# A helical minibinder against a Campylobacterales thioesterase domain

The target, from a Campylobacterales thioesterase domain-containing protein: MEQLNYYPVRVYYEDTDCGGIVYHANYLKFCERARSEAFFQKGRLPESDEYSFVVKKIEAEYFTPAKLGDSLQVFTQTLEVKGASLSLKQEIWRQDTQSKKEEKIFTLTALIVCIKNGHAVKIPTTMKSQLIWS

The starting design, a 70-residue minibinder: SELERLRREAERAHRELKRAEARFVEAERNNGPDSPETKRTEAEAERAIREYARAHREYGDAYFEERERQ

Predicted complex (target, then binder):
């Protein structure tokens, strides 16, 4: 079965707090890396001198904490692309290689706005096509 | 299967998006941003973007629904 593309993360000590679980803010870091990696793999930056993307709103839900040594998969799904903004959903799943069971760790929904000179602006058409994560 | 059908549909929409984007980029390079051909090809690319977003979202939703059942 063909699988959705994902960004792989191994949990190291630096990602955890005391008690050995991932500090909750680091899930946002993993999600940002996943969004950016799609651009880097095409030899591009996720912003330019003319345009920036800012996160305006995040809604996050935590299910089961990730731990030191876990293998995580970060999936990104575009929910909607508008003229100056887009919304997306990201899910983090843990891969249990022994049981082959996958467990949901974290989800977020984000509203992202394209900005130029402090103002919301239309996303260029060619950049918009790159914002459908696959 | 339904998941496989949705995957193939998303892949077709992605290929069409790439073709539509290439036509827009070529038109803009040859004729400038305001020519009728550039405007037409941009509208075609915008439609292809929306279709790909829709198809990929449907596939993604079905993928996670199946993963939840496991």
């Amino acid at each position: 079965m063909e699988q959705l593309n994902y960004y792989p993360v191994r949990v190291y000590y630096e990602d955890t707090d005391c008690g050995g679980i991932v500090y909750h803010a680091n899930y946002l870091k993993f999600c940002e890396r996943a969004r950016s990696e799609a651009f880097f793999q095409k030899g591009r930056l996720p912003e330019s001198d003319e345009y920036s993307f800012v996160v305006k709103k995040i809604e996050a839900e935590y299910f089961t904490p990730a731990k030191l040594g876990d293998s995580l998969q970060v999936f990104t799904q575009t929910l909607e692309v508008k003229g100056a903004s887009l919304s997306l959903k990201q899910e983090i799943w843990r891969q249990d290689t022994q049981s082959k069971k996958e467990e949901k760790i974290f989800t977020l929904t984000a509203l992202i706005v394209c900005i130029k000179n402090g103002h919301a602006v239309k996303i260029p058409t060619t950049m918009k096509s790159q914002l459908i994560w696959s | 299967s339904e998941l496989e059908r949705l995957r193939r549909e998303a892949e077709r929409a992605h290929r069409e998006l790439k073709r539509a984007e290439a036509r827009f980029v070529e038109a803009e390079r040859n004729n400038g941003p305001d020519s009728p051909e550039t405007k037409r090809t941009e509208a075609e690319a915008e439609r292809a973007i929306r279709e790909y977003a829709r198809a990929h979202r449907e596939y993604g939703d079905a993928y996670f629904e199946e993963r939840e059942r496991q």

The site includes the target's N-terminal loop (E2 to L4), a strand surface carrying F75, Q77, L79 and W93, and a helix (T125 to S129) leading into the tail, I132 to S134. The binder's helix 2 runs across all of these, while helix 1 reaches E2 and the target helix. All structures and binding effects here come from computation, not experiment.

Each variant is compared with the template, the best design so far. Replacements are always in the binder.

## The target helix and tail

With R7->F and I49->V, predicted binding is unchanged. F7, on helix 1, touches target E2 as arginine did. On helix 2, the shorter V49 keeps target K128 but loses S129, while binder A53 gains contact with target I132.

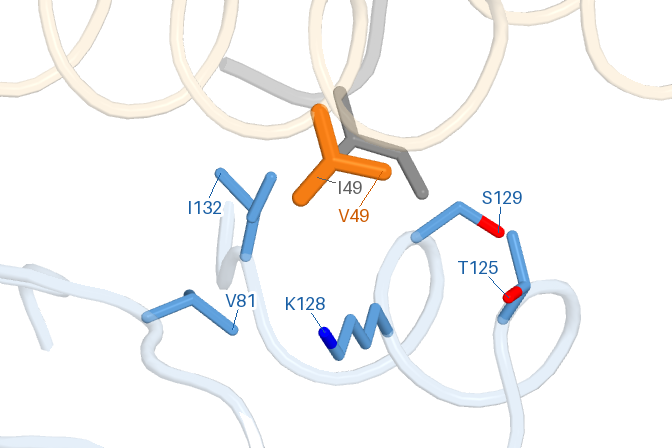
I49->V near target K128, S129 and I132, with the old side chain gray, the new one orange and target residues blue. Dashes in these pictures mark polar contacts in a single prediction; the text counts only contacts that most of the models share.

H56->R and G60->D, both on helix 2, leave computed binding about level. R56 gives up histidine's hydrogen bond to the target W133 backbone and lies against I132 and S134. D60 reaches target Q77, which glycine only grazed. Binder Y52 loses its hydrogen bond to target S134 and Y63 its contact with F75, so gains and losses may cancel.

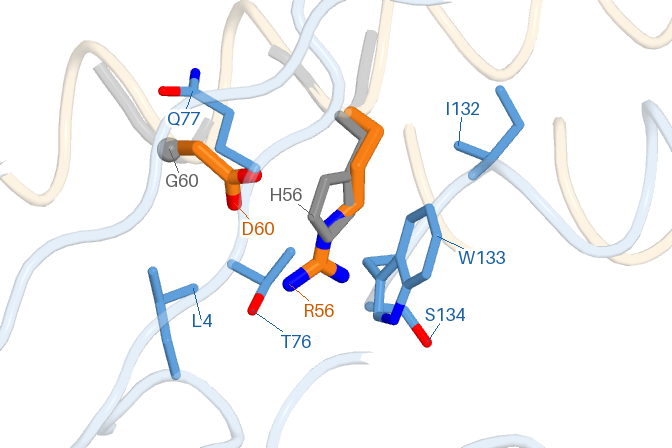
H56->R and G60->D with target L4, Q77, I132, W133 and S134.

Next come L3->N and F24->M on helix 1, and predicted binding holds steady. Neither residue at binder position 3 has a lasting target contact. M24 keeps target T125 but not T126, which binder E21 also leaves, suggesting that the T126 contacts are dispensable.

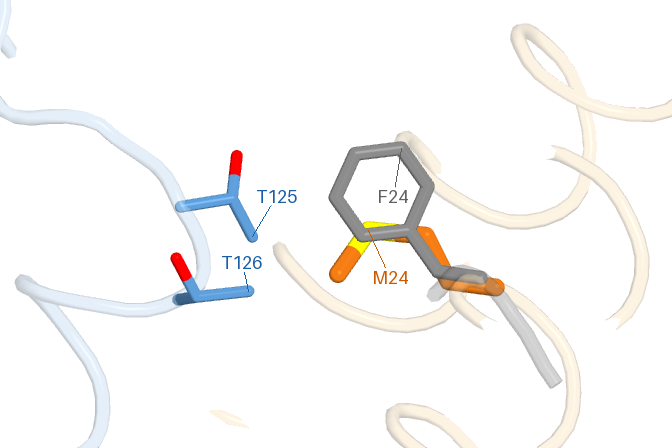
F24->M beside target T125 and T126.

Pairing F24->I with R57->A makes no real difference to computed binding. I24 only brushes target T125 and T126, and binder E42 loses its polar links to K122 and T125. A57 drops arginine's contact and hydrogen bond with target L79, but still bonds to Q77 through its own backbone, which needs no particular side chain.

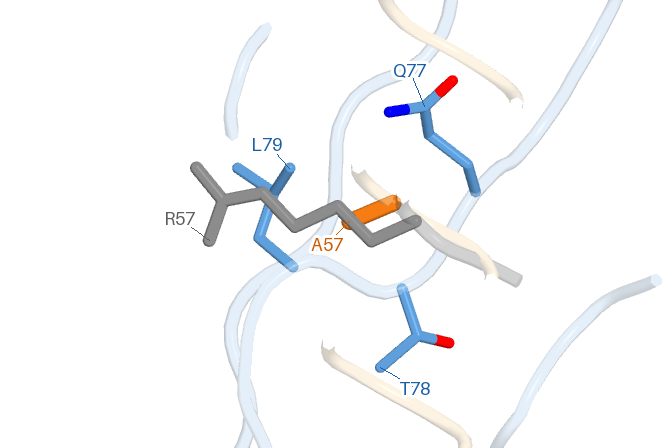
R57->A next to target Q77, T78 and L79.

## The strand surface and its flanks

When E21->K joins F64->H, predicted binding is greatly reduced. The variant has no reliable bound position, so only the old contacts can guide us. E21 hydrogen-bonded to target S129, and F64 sat among target L4, F75, E91 and W93. Polar histidine may suit that largely hydrophobic patch poorly, but the charge reversal at 21 could also be responsible.

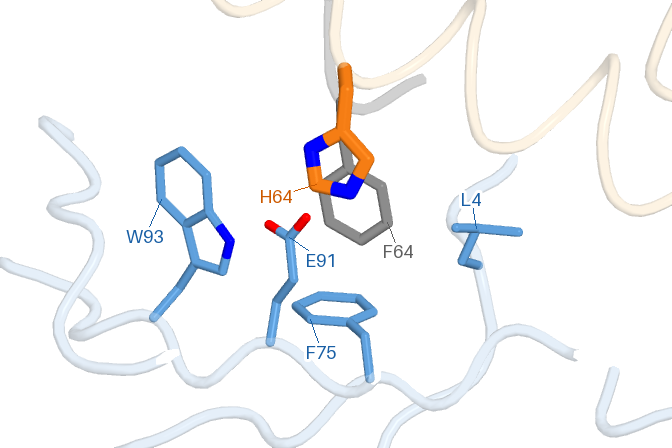
F64->H with target L4, F75, E91 and W93, the variant overlaid on the template's pose.

For I49->V with R57->K, predicted binding is again unchanged. V49 loses target S129, and binder A53 picks up I132, as before. Lysine's long aliphatic stem still rests on target L79, although the hydrogen bond to that residue's backbone is gone.

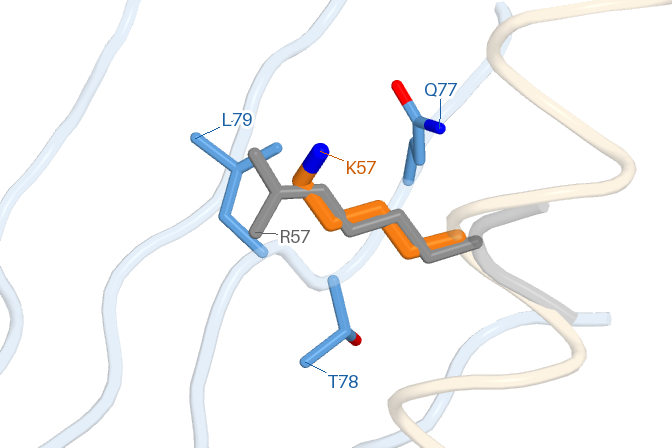
R57->K alongside target Q77, T78 and L79.

Y52->W and R57->M send computed binding sharply down. W52 keeps target I132 and adds T78, but touches S134 without tyrosine's hydrogen bond. M57 makes the same contacts that lysine did. Binder E46 and I49 lose some contact with the target helix, so the bulky indole may shift the binder, though these modest changes do not fully explain the drop.

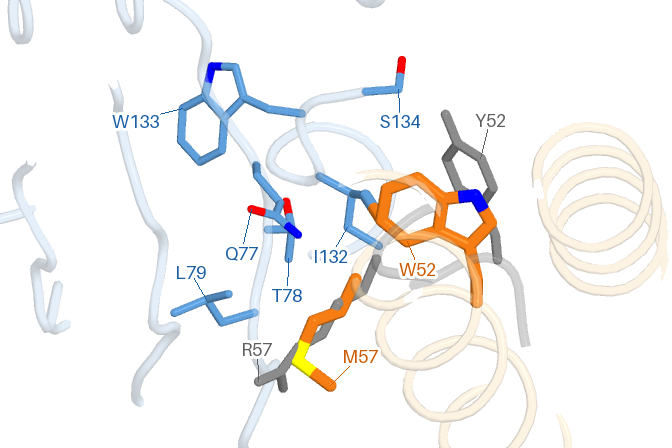
Y52->W and R57->M among target Q77, L79, I132 and S134.

Combining F24->M with D61->N keeps predicted binding where it was. This time M24 touches both target T125 and T126. N61 preserves aspartate's hydrogen bond to target Q77, an interaction that a neutral amide can also make.

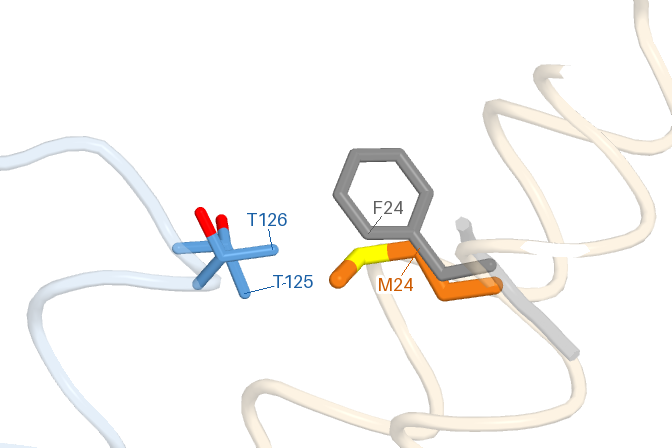
F24->M against target T125 and T126.

With E46->F and Y63->I, predicted binding is severely reduced, and no dependable complex emerges. E46 formed a salt bridge with target K128 and a hydrogen bond to T125, neither of which phenylalanine's side chain can supply. Y63 covered target Q3, L4 and F75, a span that isoleucine may be too short for. Either loss could matter.

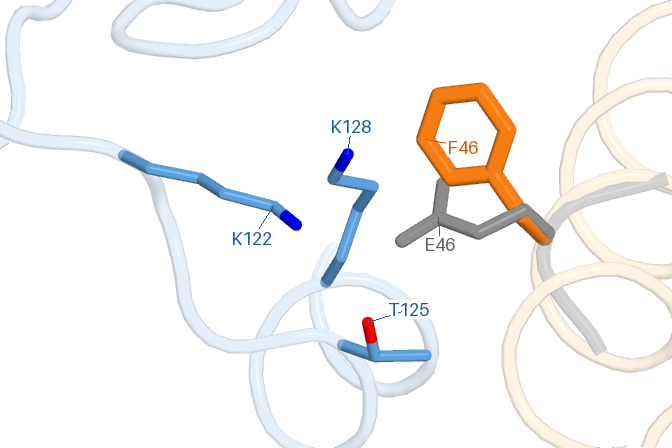
E46->F near target K122, T125 and K128, the variant superimposed on the template's pose.

## Helix 2 between the tail and F75

The replacements H56->N and F64->L improve predicted binding. N56 keeps histidine's hydrogen bond to the target W133 backbone and its contact with S134. L64 meets the same target residues as phenylalanine: L4, F75, E91 and W93. Binder D61 trades its hydrogen bond to target Q77 for a salt bridge with K89, and A53 reaches I132. Smaller side chains with similar chemistry may let the helix settle better, though neither can be credited alone. This variant becomes the template.

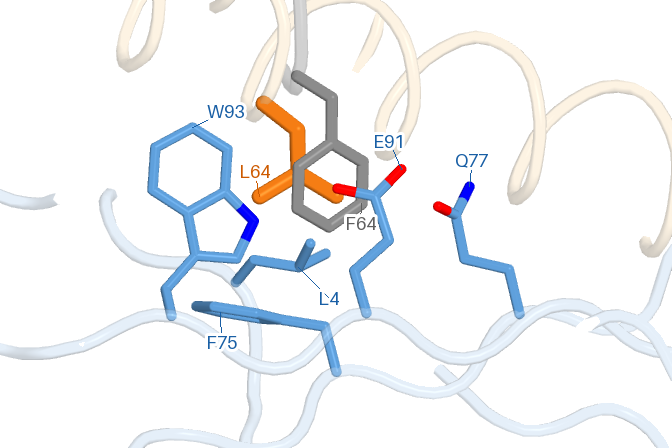
F64->L amid target L4, F75, E91 and W93.

Computed binding goes down with N56->G and L64->T. Glycine loses the hydrogen bond to target W133 and tends to destabilize helices. T64 scarcely reaches target F75 and E91, and leaves L4 and W93. Binder Y59 and Y63 also lose target L4, D61 loses its salt bridge, and E68 comes near the like-charged target E91. Threonine is probably too small and polar for this patch, although glycine may share the blame.

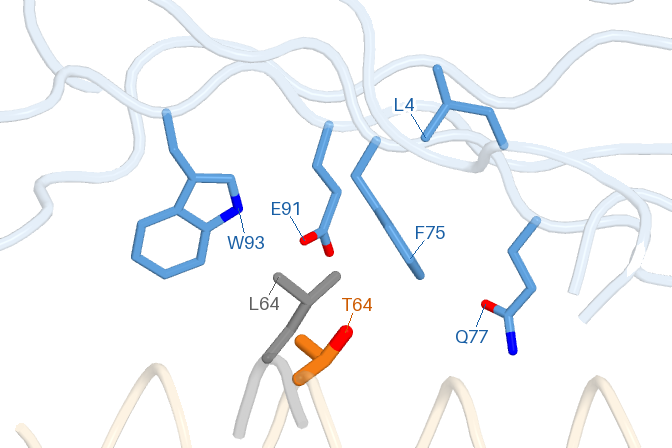
L64->T with target L4, F75, E91 and W93.

A53->R together with R57->H greatly reduces predicted binding, leaving no trustworthy placement of the binder. In the template, A53 lies against target I132 and R57 against L79. Arginine may be too long and charged for the space that alanine occupied. Position 57 has accepted alanine and lysine, which points toward 53 without clearing histidine.

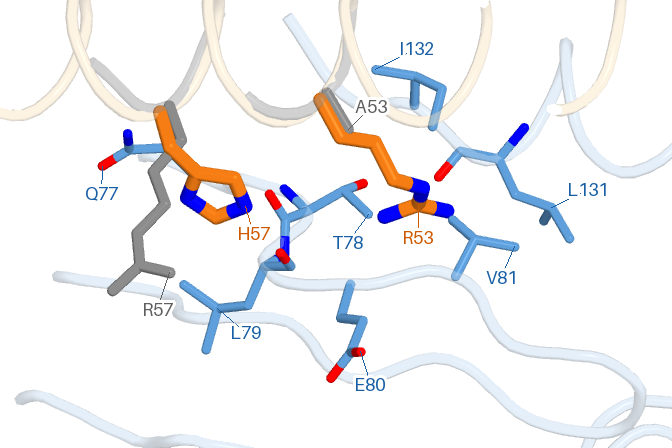
A53->R and R57->H near target Q77, L79, V81 and I132, the variant laid over the template's pose.

Under E46->D and N56->D, computed binding goes down. D46 retains the salt bridge to target K128 but, being one carbon shorter, no longer meets T125. D56 touches target I132 and S134 without bonding to the W133 backbone, and binder I49 loses S129. Both aspartates give up a hydrogen bond, so this variant alone cannot separate their effects.

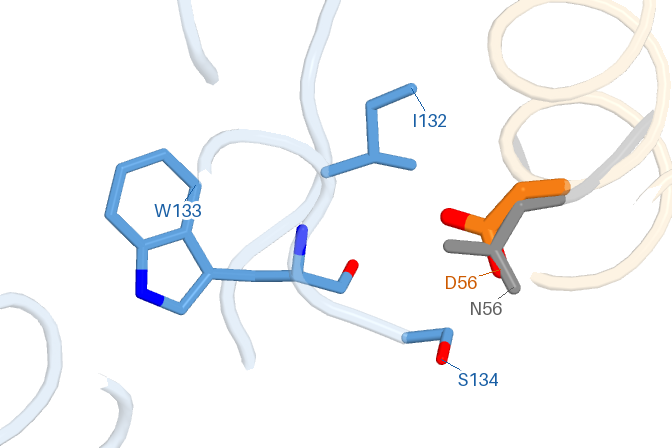
N56->D beside target I132, W133 and S134.

## The target's N-terminal loop, T125 and I132

R7->I with F24->L leaves predicted binding essentially unchanged. I7 rests on target E2, which arginine only skims in this template. L24 keeps target T125 and loses T126, while binder I49 gains T125. Position 24 has now accepted methionine, isoleucine and leucine, so an aromatic ring seems unnecessary there.

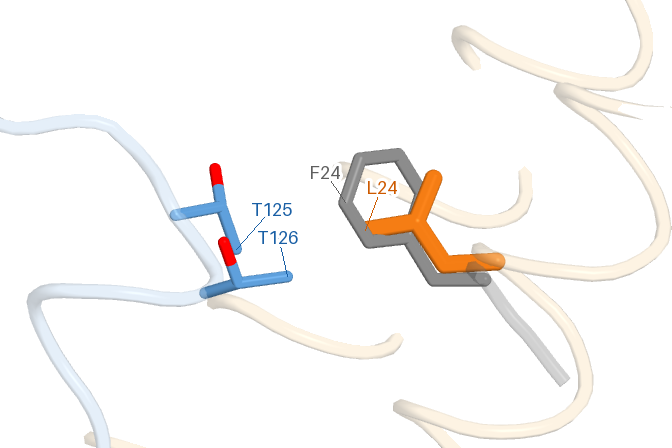
F24->L next to target T125 and T126.

With Y52->K and Y59->F, computed binding goes up. K52 keeps tyrosine's contact with target I132, presumably through its aliphatic stem. Y59 touched only target L4 in the template, whereas F59 spreads over E2, Q3 and L4, and binder L3 now reaches E2 too. Removing the hydroxyl may let the ring lie closer to the loop, though lysine could contribute as well. Both replacements pass into the template.

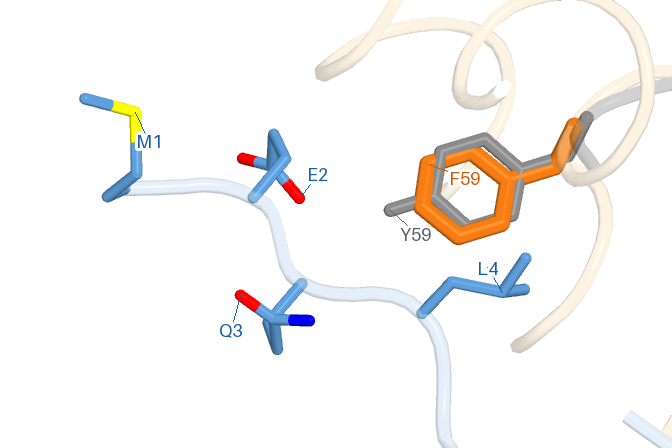
Y59->F along target M1, E2, Q3 and L4.

Predicted binding is improved by E4->A and A53->V. Binder E4, on helix 1, sat close to target E2, and alanine removes that pairing of negative charges. V53 keeps alanine's contact with target I132 and extends to T78. Less repulsion and a better-filled gap are both plausible reasons. The gain comes even though binder N56 loses its hydrogen bond to target W133, I49 loses S129 and L64 loses E91. This variant is the new template.

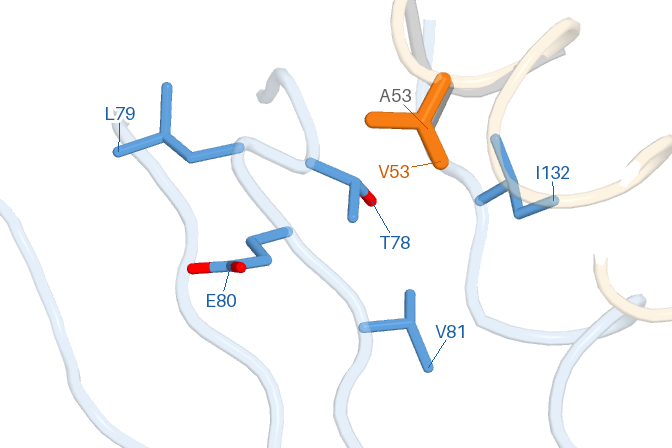
A53->V with target T78, L79, V81 and I132.

## Around target Q77 and W93

R57->W plus R67->T reduces predicted binding. W57 lies against target Q77 and L79 but lacks the backbone hydrogen bond to Q77. T67 still touches target W93 and E102, yet loses arginine's salt bridge to E102, hydrogen bond to Q73 and contact with F75. Binder D61 also lets go of target Q77 and K89. The damage may therefore come from either replacement.

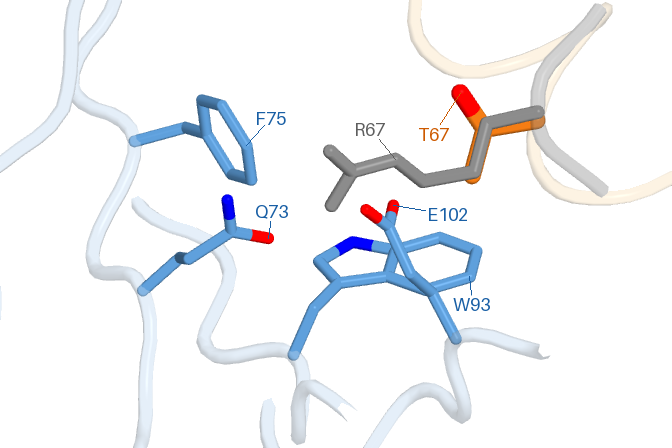
R67->T facing target Q73, F75, W93 and E102.

With N56->D and R57->K, computed binding stays about the same. D56 adds a hydrogen bond to target S134, which asparagine merely touched. K57 keeps arginine's contacts with target Q77 and L79, while binder D61 loses its hydrogen bond to Q77. Since aspartate is tolerated at 56 here, E46->D looks the likelier cause of the earlier decline, although the templates differ.

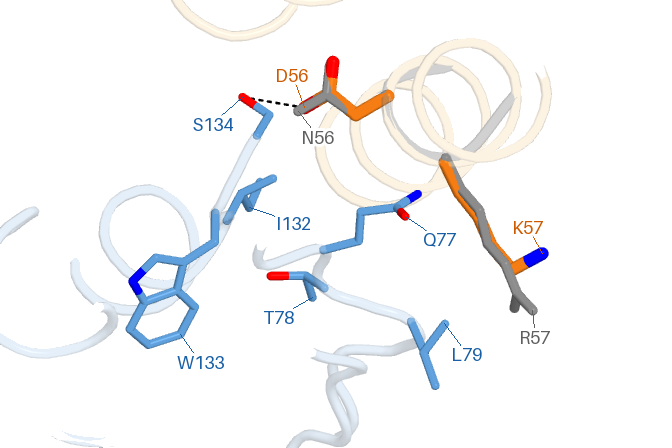
N56->D and R57->K with target Q77, L79, W133 and S134.

## What the target wants from a binder

The best design carries E4->A, Y52->K, A53->V, H56->N, Y59->F and F64->L. Its modelled interface is confident, and its predicted binding is greatly improved over the start.

Its sequence: SELARLRREAERAHRELKRAEARFVEAERNNGPDSPETKRTEAEAERAIREKVRANREFGDAYLEERERQ

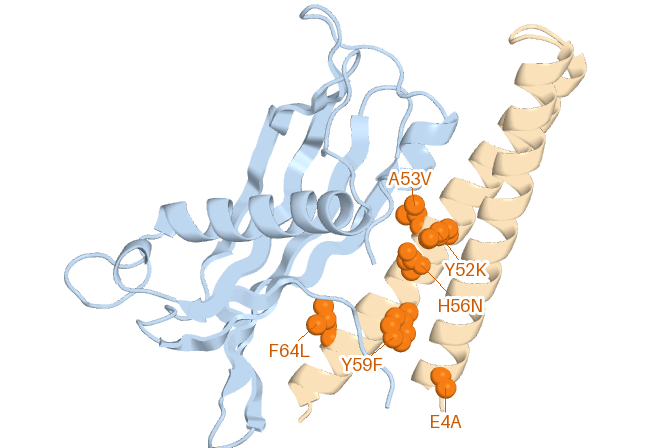
The whole final complex, with the target pale blue, the binder pale orange and side chains that differ from the start as orange spheres.

Every variant changed two residues, so preferences at single positions are inferences. The predictions favor a hydrophobic face on helix 2: leucine at 64 against target L4, F75 and W93, phenylalanine at 59 along the N-terminal loop, the original Y63 between them, and compact valine at 53 against target T78 and I132. Lysine suits position 52, and a small polar residue such as asparagine suits 56, beside target S134.

They also favor keeping long charged side chains at either end: E46 for target T125 and K128, and R67 for Q73 and E102. Position 57 accepts arginine, lysine or alanine, and positions 7, 24 and 49 tolerated the hydrophobic replacements tried. A neutral residue at binder position 4 avoids repelling target E2.

The choices to avoid, each seen only in a pair with reduced predicted binding, are histidine or threonine at 64, tryptophan at 52, arginine at 53, glycine at 56, and methionine, histidine or tryptophan at 57. The same caution applies to reversing the charge of E21, shortening Y63 or R67, and replacing E46.